Nanobody design against (3R)-3-hydroxyacyl-CoA dehydrogenase

The starting design is a 124-residue nanobody that rests mainly against two stretches of a jawed-vertebrate (3R)-3-hydroxyacyl-CoA dehydrogenase. All structures and binding outcomes here come from computation, and none has been measured.

Target: MAAHLRLRGTLALVTGGGSGIGRAICARFAREGAQVAIADCDEAGAAQTLRGLQAGDHQALRVDVGCAKSVADLVAQIQARFSRPANVCVNCAGITMDEFLLKQTEEAFDAVLRVNLKGTFLVTQAVAKALVASGASGGSIINLGSIVGKVGNLGQVNYSASKAGVEALSKTAAKELARYGIRCNTVLPGFVRSPMTDKVPQKVLDKFAAMVPLGRLGEPEDVAEVCAFLASDDSRYITGASLEVTGGLFI

Starting design: QVQLVESGGGLVQAGGSLRLSCAASRRISDFDAMAWFRQAPGKEREFVAKIYAAASVTTYGDSVKGRFTISRDNAEYLVYLQMDSLKPEDTAVYYCAARPGLEFGLPLLEYSYWGQGTQVTVSS

Structure prediction before any mutation:
């Protein structure tokens, strides 16, 4: 791929940037010329992502996205370090606590919603407030949903609800933030390889791949490429959208 | 390859306590959940306790709630089952199990990795 710098001049905050899809997004954004604030609850993971980026003006930061104080501290640290707010934000932090409906607990339900849904809200709000207060023109917020938020999935009453909520909140944010030139879109991954897929027996992975019309699991880079597009001016007329990056899963 | 090795089983009087350990060959945070199951002779395997890697949320089977506690060590290679107020009905082989998860994929609710088991015998 020819190098191009679609994200030159961008300061991007990526939550969940310490592993998986978030790490790939951080790497792709840096390759396209962005400064990256890598935020994760796992400090070691965020530091690992930082070490993998090309030399540049990046920083690893700790955050619990489900905690309003932690999110406020994150935004303040970014302002202090970079002397401006992030103008691109990717909400990639998320967790699962899977269990069938009849056995699912209130505690696991609340924990998933706190990180995936409340956390997306808190970060979206904090980034948007900082952008508006700075008087900056423009911005792009990219929220990671999931295809299961649209279709549901066995064992994921909490996860699917949280991801459907992320899609819905993104549409409202898109409408309200449009007057400030801030776009807000959702990316819906399907089956994507991660460090956890290395723990899954190959026969099971083959079954997952067979469900995908394109015949393979997605790679984190497949999602990162779409996020780079949504972060850039190439997508300047796209707001309030949900983009499925699924290989055709569940069509 | 993932290996799970249980230890800490043994003979104990009713009302006593035991602590089981499960040593994993990989970090516990690399899985979606770790769990304990048990199987008494002639009975089906029964869920005992589960700990999710994210946020250390725990759940328990109805028959052990309030008496057993699942936890993990700071190094994230050991999962414990603290068993208090033991009853003869708790007599079983106890198994440690691990479940990989796919954050942006289809959940795998079946436990893919199992230990060999450790015997717990509670005498009346």
């Amino acid at each position: 791929m020819a190098a191009h710098l679609r994200l030159r001049g961008t300061l991007a905050l990526v939550t969940g940037g310490g592993s998986g899809i978030g790490r790939a997004i951080c790497a792709r954004f840096a390759r396209e010329g962005a400064q990256v604030a890598i935020a994760d609850c796992d400090e070691a993971g965020a530091a690992q992502t930082l070490r993998g980026l090309q030399a540049g003006d990046h920083q690893a930061l700790r955050v619990d996205v489900g905690c309003a104080k932690s999110v406020a501290d994150l935004v303040a640290q970014i302002q202090a370090r970079f002397s401006r707010p992030a103008n691109v934000c990717v909400n990639c932090a998320g967790i699962t606590m899977d269990e069938f409906l009849l056995k699912q607990t209130e505690e696991a339900f609340d924990a998933v919603l706190r990180v995936n849904l409340k956390g997306t809200f808190l970060v979206t709000q904090a980034v948007a407030k900082a952008l508006v207060a700075s008087g900056a023109s423009g911005g792009s917020i990219i929220n990671l949903g999931s295809i299961v938020g649209k279709v549901g999935n066995l064992g994921q009453v909490n996860y699917s609800a949280s991801k459907a909520g992320v899609e819905a909140l993104s549409k409202t944010a898109a409408k309200e933030l449009a007057r400030y030139g801030i776009r807000c879109n959702t990316v819906l991954p399907g089956f994507v390889r991660s460090p956890m897929t290395d723990k899954v027996p190959q026969k099971v992975l083959d079954k997952f791949a067979a469900m995908v019309p394109l015949g393979r699991l997605g790679e984190p880079e497949d999602v990162a490429e779409v996020c780079a597009f949504l972060a850039s001016d190439d997508s300047r007329y796209i707001t309030g959208a949900s983009l499925e990056v699924t290989g055709g899963l569940f069509i | 390859q993932v290996q799970l090795v249980e230890s800490g089983g043994g003979l104990v009087q009713a009302g006593g306590s035991l602590r089981l350990s499960c040593a994993a060959s990989r970090r516990i945070s690399d899985f979606d959940a770790m769990a304990w199951f048990r199987q008494a002779p002639g009975k089906e395997r029964e869920f005992v306790a589960k700990i999710y890697a994210a946020a250390s949320v725990t759940t328990y089977g109805d028959s052990v709630k309030g008496r057993f506690t699942i936890s993990r060590d700071n190094a994230e290679y050991l999962v414990y089952l603290q068993m208090d107020s033991l009853k003869p009905e708790d007599t079983a082989v106890y198994y440690c199990a691990a479940r990989p998860g796919l954050e942006f994929g289809l959940p795998l609710l079946e436990y893919s990795y199992w230990g060999q088991g450790t015997q717990v015998t509670v005498s009346s």

Numbering runs sequentially along each chain rather than by an antibody scheme. All three CDRs meet the target's Ile95–Phe100 loop, where binder Asp32, Tyr52 and Arg99 form hydrogen bonds and Lys50 makes a salt bridge to Glu99. CDR1 and CDR3 also gather around target Lys199, and binder Leu102 and Leu106 reach target Phe208. Each step mutates the working design, the best binder so far, which is the starting design until replaced.

Step 1. G101A, L102I and Y113L alter CDR3. Gly101 grazes target Met196, Leu102 lies against target Thr197 and Phe208, and Tyr113 hydrogen-bonds to the target backbone at Lys199. Predicted binding is essentially unchanged, and the mutations are dropped. Ile102 trades Phe208 for Val200, Leu113 loses touch with the target, and binder Phe31 gains Met196. The hydrogen bond from Tyr113 seems dispensable, or its loss is offset.

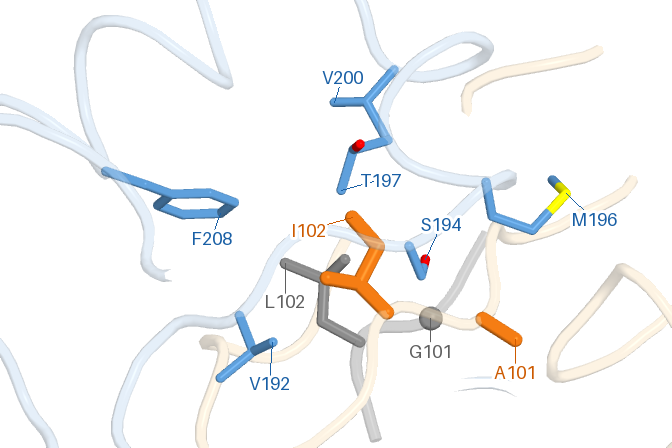
L102I and G101A near target Met196, Thr197, Val200 and Phe208, with old side chains gray, new ones orange and target residues blue. Throughout, dashed lines are the polar contacts of just the one model drawn; a bond that most other predictions lack is treated as absent in the text.

Step 2. Y52T shortens a CDR2 residue that covers target Met97 and Asp98 and bonds to the Asp98 backbone, while S112R replaces a serine beside target Pro201. The variant is predicted to bind far more weakly and is discarded. It cannot be placed reliably on the target. Threonine is probably too short to do the tyrosine's job, though the bulky arginine could also be responsible.

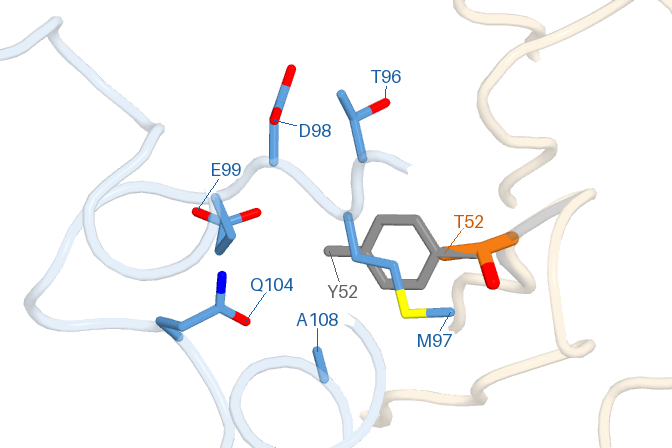
Y52T overlaid on the earlier pose, by target Met97, Asp98 and Glu99.

Step 3. L106E and P107Y change neighbors in CDR3. Leu106 touches target Phe208 and Met211, whereas Pro107 has no lasting partner. Predicted binding stays about level, so the working design stands. In a shifted pose, Tyr107 meets target Val204 and hydrogen-bonds to Lys207, which Glu106 only brushes. These gains may simply balance the lost hydrophobic contacts.

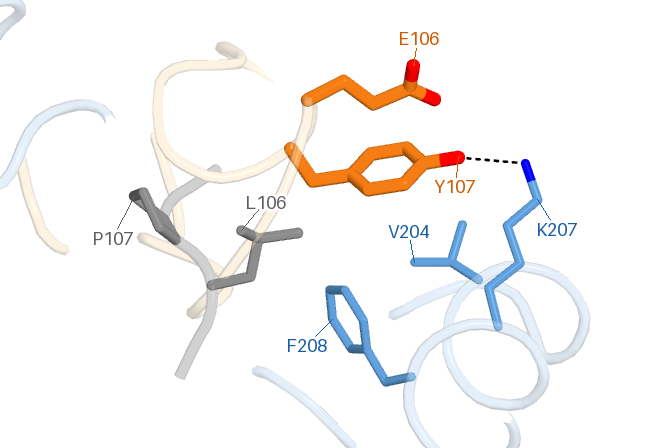
P107Y and L106E near target Val204, Lys207 and Phe208, with the old binder overlaid on the new pose.

Step 4. D32E, A54S, A55G and G101I span all three CDRs. Asp32 hydrogen-bonds to target Thr96, Ala54 touches target Ile95, and Ala55 and Gly101 skim target Met97 and Met196, respectively. Predicted binding is improved, and this becomes the working design. Glu32 keeps the Thr96 bond and also reaches the Asp98 backbone, while the other mutated sites change little. Binder Arg27 gains a salt bridge to target Asp42. Glutamate's extra length is a plausible cause, though it is not tested alone.

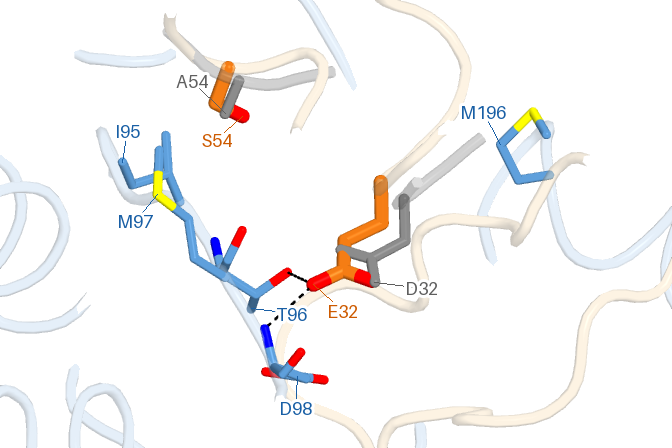
D32E and A54S beside target Ile95, Thr96 and Asp98.

Step 5. R26W, G55N and F104Y come next. Arg26 sits against the like-charged target Lys199, Gly55 is at the edge of target Met97, and Phe104 lightly touches target Gly190 and Phe191. Predicted binding is sharply reduced, and none is kept. Trp26 adds target Met196, Asn55 presses on Met97, and Tyr104 reaches Ile21 and Val192, while binder Val57 loses target Ala108. The contacts do not explain so large a fall.

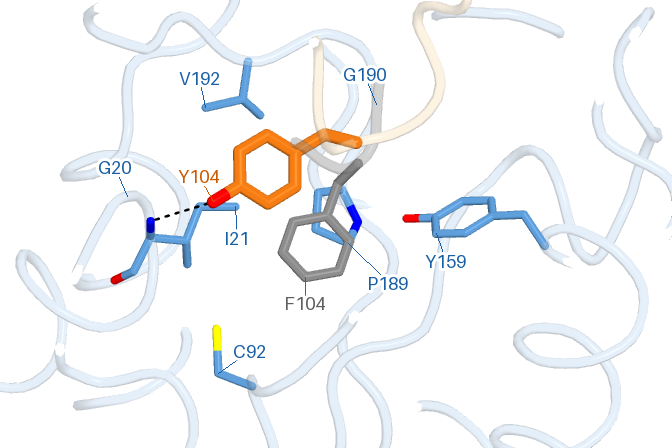
F104Y among target Ile21, Gly190 and Val192.

Step 6. D30Y, T59R, P107V and Y113W go in together. Asp30 and Thr59 only graze target Met196 and Thr105, respectively, Pro107 is unengaged, and Tyr113 bonds to the target backbone at Lys199 and Val200. This binder is predicted to bind more weakly and is set aside. Both new aromatics lie on Met196, Arg59 pairs with target Glu99, and Val107 meets target Asp98 and Gln156. Losing the Tyr113 bonds and the binder's Arg27 salt bridge may outweigh these additions.

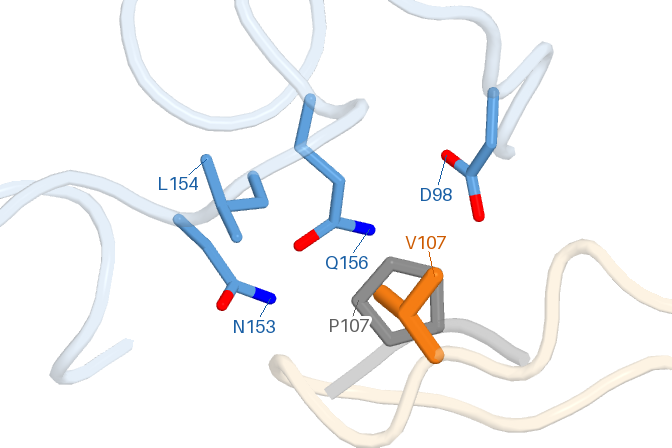
P107V near target Asp98 and Gln156.

Step 7. E32Y, V57F and I101G affect the glutamate bonded to target Thr96 and Asp98, a valine against target Met97, Glu107 and Ala108, and an isoleucine skimming target Ser194 and Met196. The variant is predicted to bind much more weakly and is not retained. Tyr32 and Phe57 keep similar partners, but the pose moves and contacts with target Asp42 and Ile95 disappear. The larger rings may push the binder out of position.

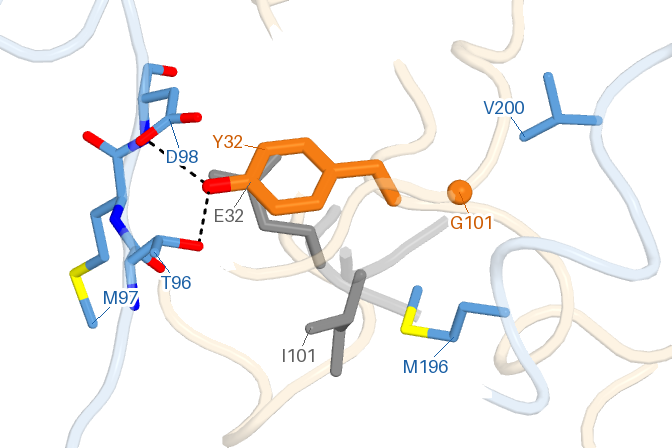
E32Y and I101G with target Thr96, Asp98, Met196 and Val200.

Step 8. R99K, P107Q and Y113D replace the arginine bonded to the target's Asp98 backbone, the free proline, and the tyrosine at target Lys199. Predicted binding is reduced, and the working design is kept. Gln107 hydrogen-bonds to target Asp98, Asn153 and Leu154, but Lys99 and Asp113 both disengage. Lysine preserves the charge yet apparently cannot reproduce arginine's hydrogen bond.

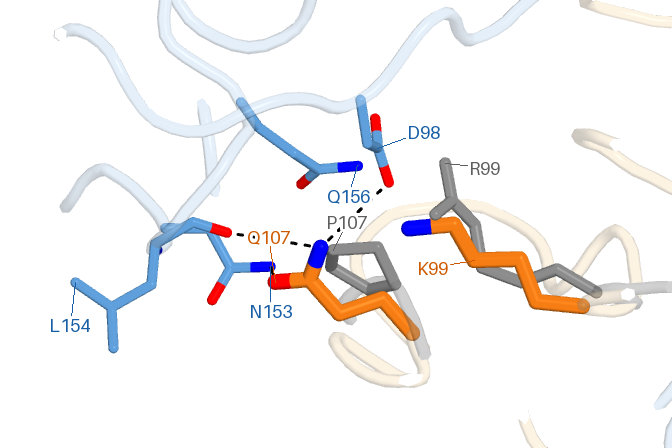
P107Q and R99K by target Asp98, Asn153, Leu154 and Gln156.

Step 9. E103L, F104Y and L108A change loosely engaged CDR3 residues. Glu103 brushes target Ile21, Phe104 brushes target Gly190 and Phe191, and Leu108 holds no consistent contact. The result is predicted to bind more tightly and becomes the working design. Leu103 nestles against target Phe191, Thr197, Phe208 and Leu217. Tyr104 lines target Gly20, Ile21 and Val192–Ser194, pairing its backbone with that of Val192, and the Ala108 backbone bonds to target Asp98. Exchanging a charge for leucine on a hydrophobic patch probably helps seat the loop. F104Y also appears in step 5, so its value may depend on the accompanying mutations.

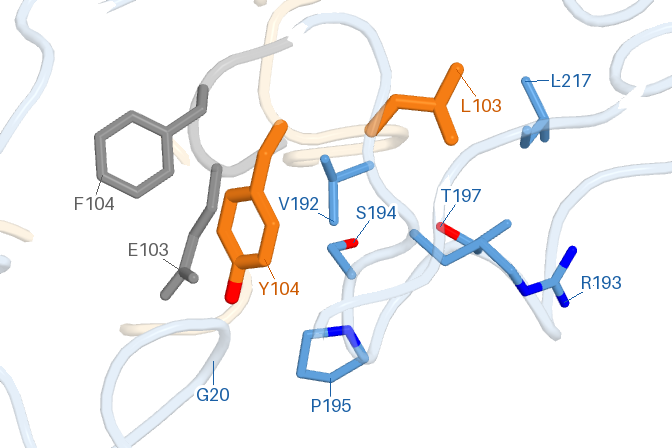
F104Y and E103L against target Val192, Ser194, Thr197 and Leu217.

Step 10. P100G removes a CDR3 proline at the fringe of target Met196, and E110P introduces one at a site facing no target residue. Predicted binding is improved, and both are carried forward. Neither new residue gains a contact, although binder Phe31 takes over from Arg26 and Asp30 on Met196. The contacts offer little explanation, but altered backbone flexibility may favor the bound loop shape.

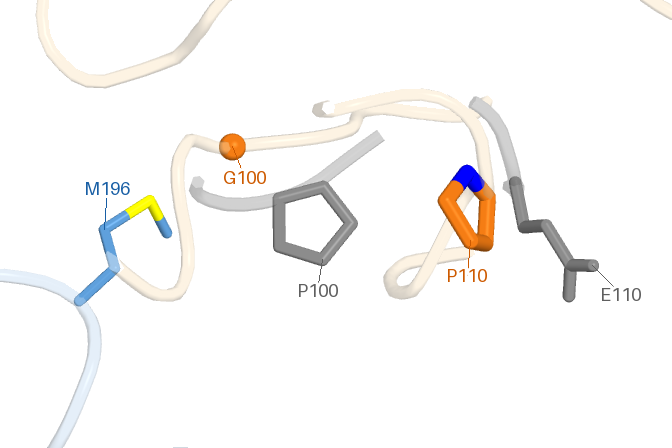
P100G and E110P, shown with target Met196.

Step 11. G55V, G100Y and A108P replace glycines grazing target Met97 and Met196, and the alanine whose backbone bonds to target Asp98. Predicted binding is greatly reduced, and the set is rejected. All three new side chains touch the target, but the Ala108 bond, the Glu32 bond to target Thr96 and the Arg27 salt bridge vanish. Proline has no backbone NH to donate, and the added bulk may also distort the loops.

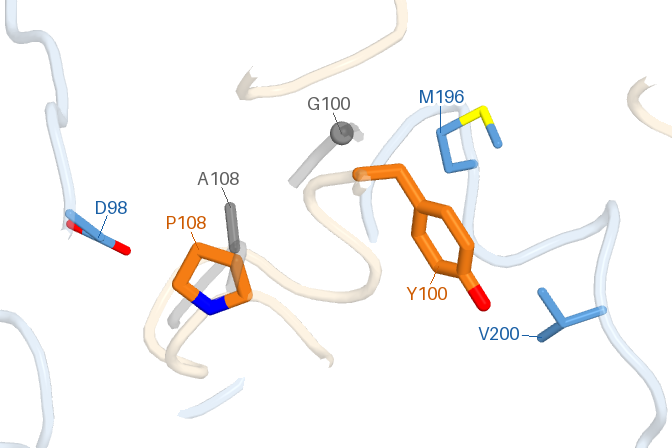
G100Y and A108P near target Asp98, Met196 and Val200.

Step 12. E32R reverses the charge of the residue bonded to target Thr96 and Asp98, and G105K replaces a glycine whose backbone bonds to target Asn153. The pair is predicted to bind far more weakly and is dropped. Arg32 forms a salt bridge with Asp98 but gives up Thr96. Lys105 loses Asn153 and just reaches target Tyr159, while binder Tyr104 leaves target Ile21. The new charge pair seems a poor trade for those hydrogen bonds, and lysine may not fit here.

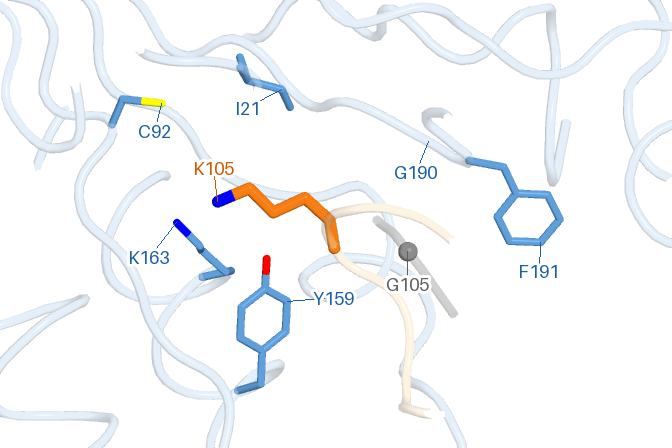
G105K near target Ile21, Tyr159 and Lys163.

Step 13. E32Q, S54A and L103E involve Glu32 at target Thr96 and Asp98, Ser54 at target Ile95, and Leu103 at target Thr197, Phe208 and Leu217. Predicted binding falls steeply, so the working design stays. Gln32 and Ala54 retain their partners, but Glu103 abandons the hydrophobic patch for target Ser194, and binder residues 101 and 102 lose backbone bonds. The returning charge is the likeliest cause.

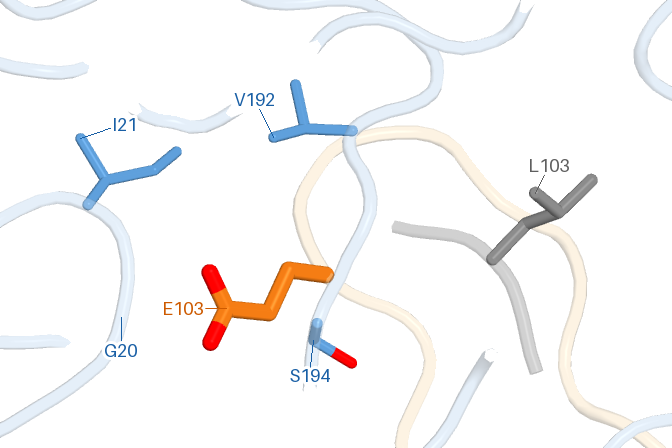
L103E near target Ile21, Val192 and Ser194, with the old binder overlaid on the new pose.

Step 14. E32D, L103E and Y104F restore starting residues in place of Glu32 at target Thr96, Leu103 on the hydrophobic patch, and Tyr104 along target Val192–Pro195. Predicted binding is strongly reduced, and the reversions are discarded. Asp32 hardly reaches the target, Glu103 again turns to Ser194, and Phe104 loses the backbone pairing with Val192. This supports the replaced residues as a group without separating their contributions.

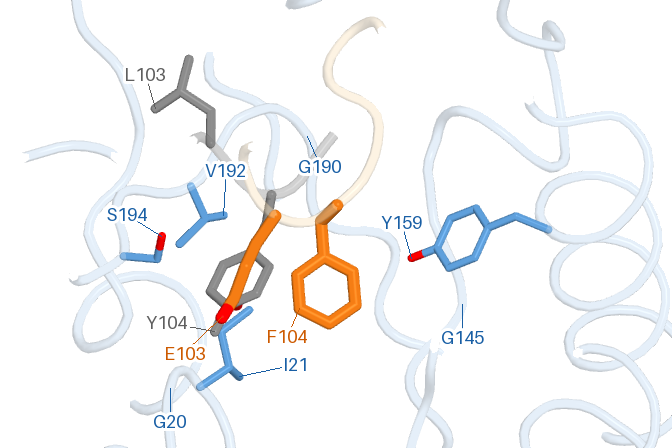
Y104F and L103E among target Ile21, Val192 and Ser194.

Step 15. V57E places an acid where valine contacts target Met97, Glu107 and Ala108, and Y113G removes a ring resting on target Met196. This variant is predicted to bind much more weakly and is not adopted. No dependable binding position emerges. Repulsion from Glu107 is plausible, as is loss of support at the base of CDR3.

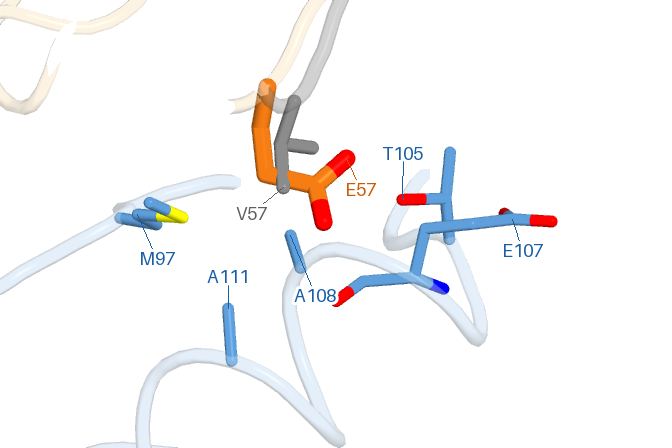
V57E beside target Met97, Glu107 and Ala108.

Step 16. L109I and Y113F are conservative mutations of a leucine against target Asp98, Phe100 and Gly155 and the tyrosine on target Met196. Predicted binding is about the same, and the working design remains. Ile109 keeps those partners and adds target Glu99, while Phe113 moves to target Lys199. Similar hydrophobic side chains appear acceptable at both sites.

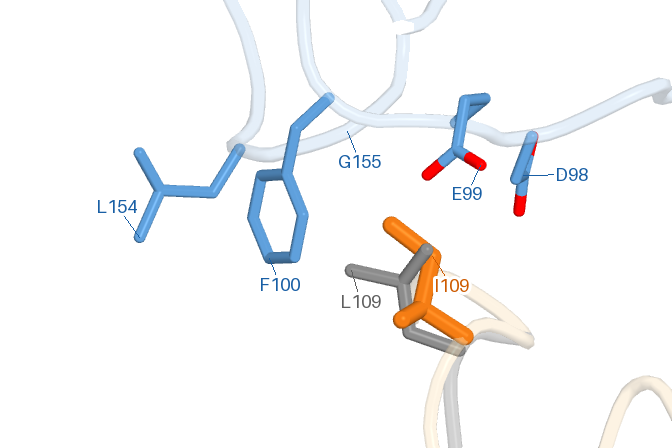
L109I against target Asp98, Glu99, Phe100 and Gly155.

The best design is that of step 10, which carries D32E, A54S, A55G, P100G, G101I, E103L, F104Y, L108A and E110P. It has a confidently modelled interface and is predicted to bind far more tightly than the starting design.

Final design: QVQLVESGGGLVQAGGSLRLSCAASRRISDFEAMAWFRQAPGKEREFVAKIYASGSVTTYGDSVKGRFTISRDNAEYLVYLQMDSLKPEDTAVYYCAARGILLYGLPALPYSYWGQGTQVTVSS

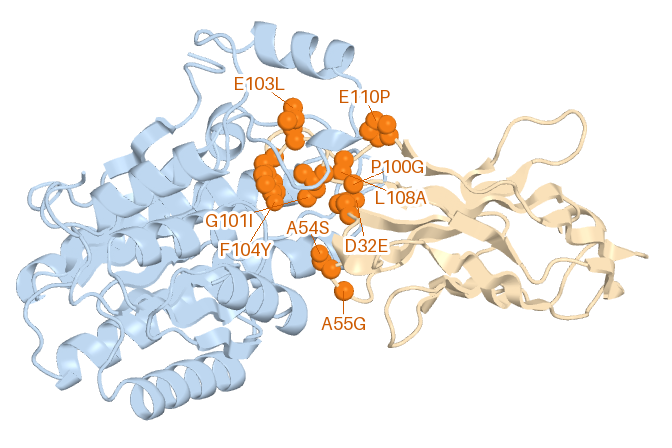
The final complex, with the target pale blue, the binder pale orange and side chains that differ from the start as orange spheres.

The predictions favor a binder that grips two regions, although every mutation was tested in combination. The target's Ile95–Phe100 loop calls for well-placed polar groups: binder Glu32 for Thr96 and the Asp98 backbone, Tyr52 and Arg99 for that same backbone, and Lys50 for Glu99. Hydrophobic side chains at binder positions 57 and 109 flank these bonds, and Arg27 adds a salt bridge to target Asp42.

The second region favors a closely seated CDR3, with Leu103 on target Phe208 and Leu217 and Tyr104 along target Val192–Pro195. Small residues at binder positions 100, 105 and 108 seem to suit this loop, the latter two bonding through their backbones to target Asn153 and Asp98. Position 113 tolerates tyrosine, phenylalanine or, early on, leucine.

The predictions argue for avoiding acids at binder positions 57 and 103, bulk at 55, 100 and 105, proline at 108, and replacement of Glu32, Tyr52 or Arg99. Extra contacts and salt bridges often fail to improve predicted binding when existing hydrogen bonds are lost along the way.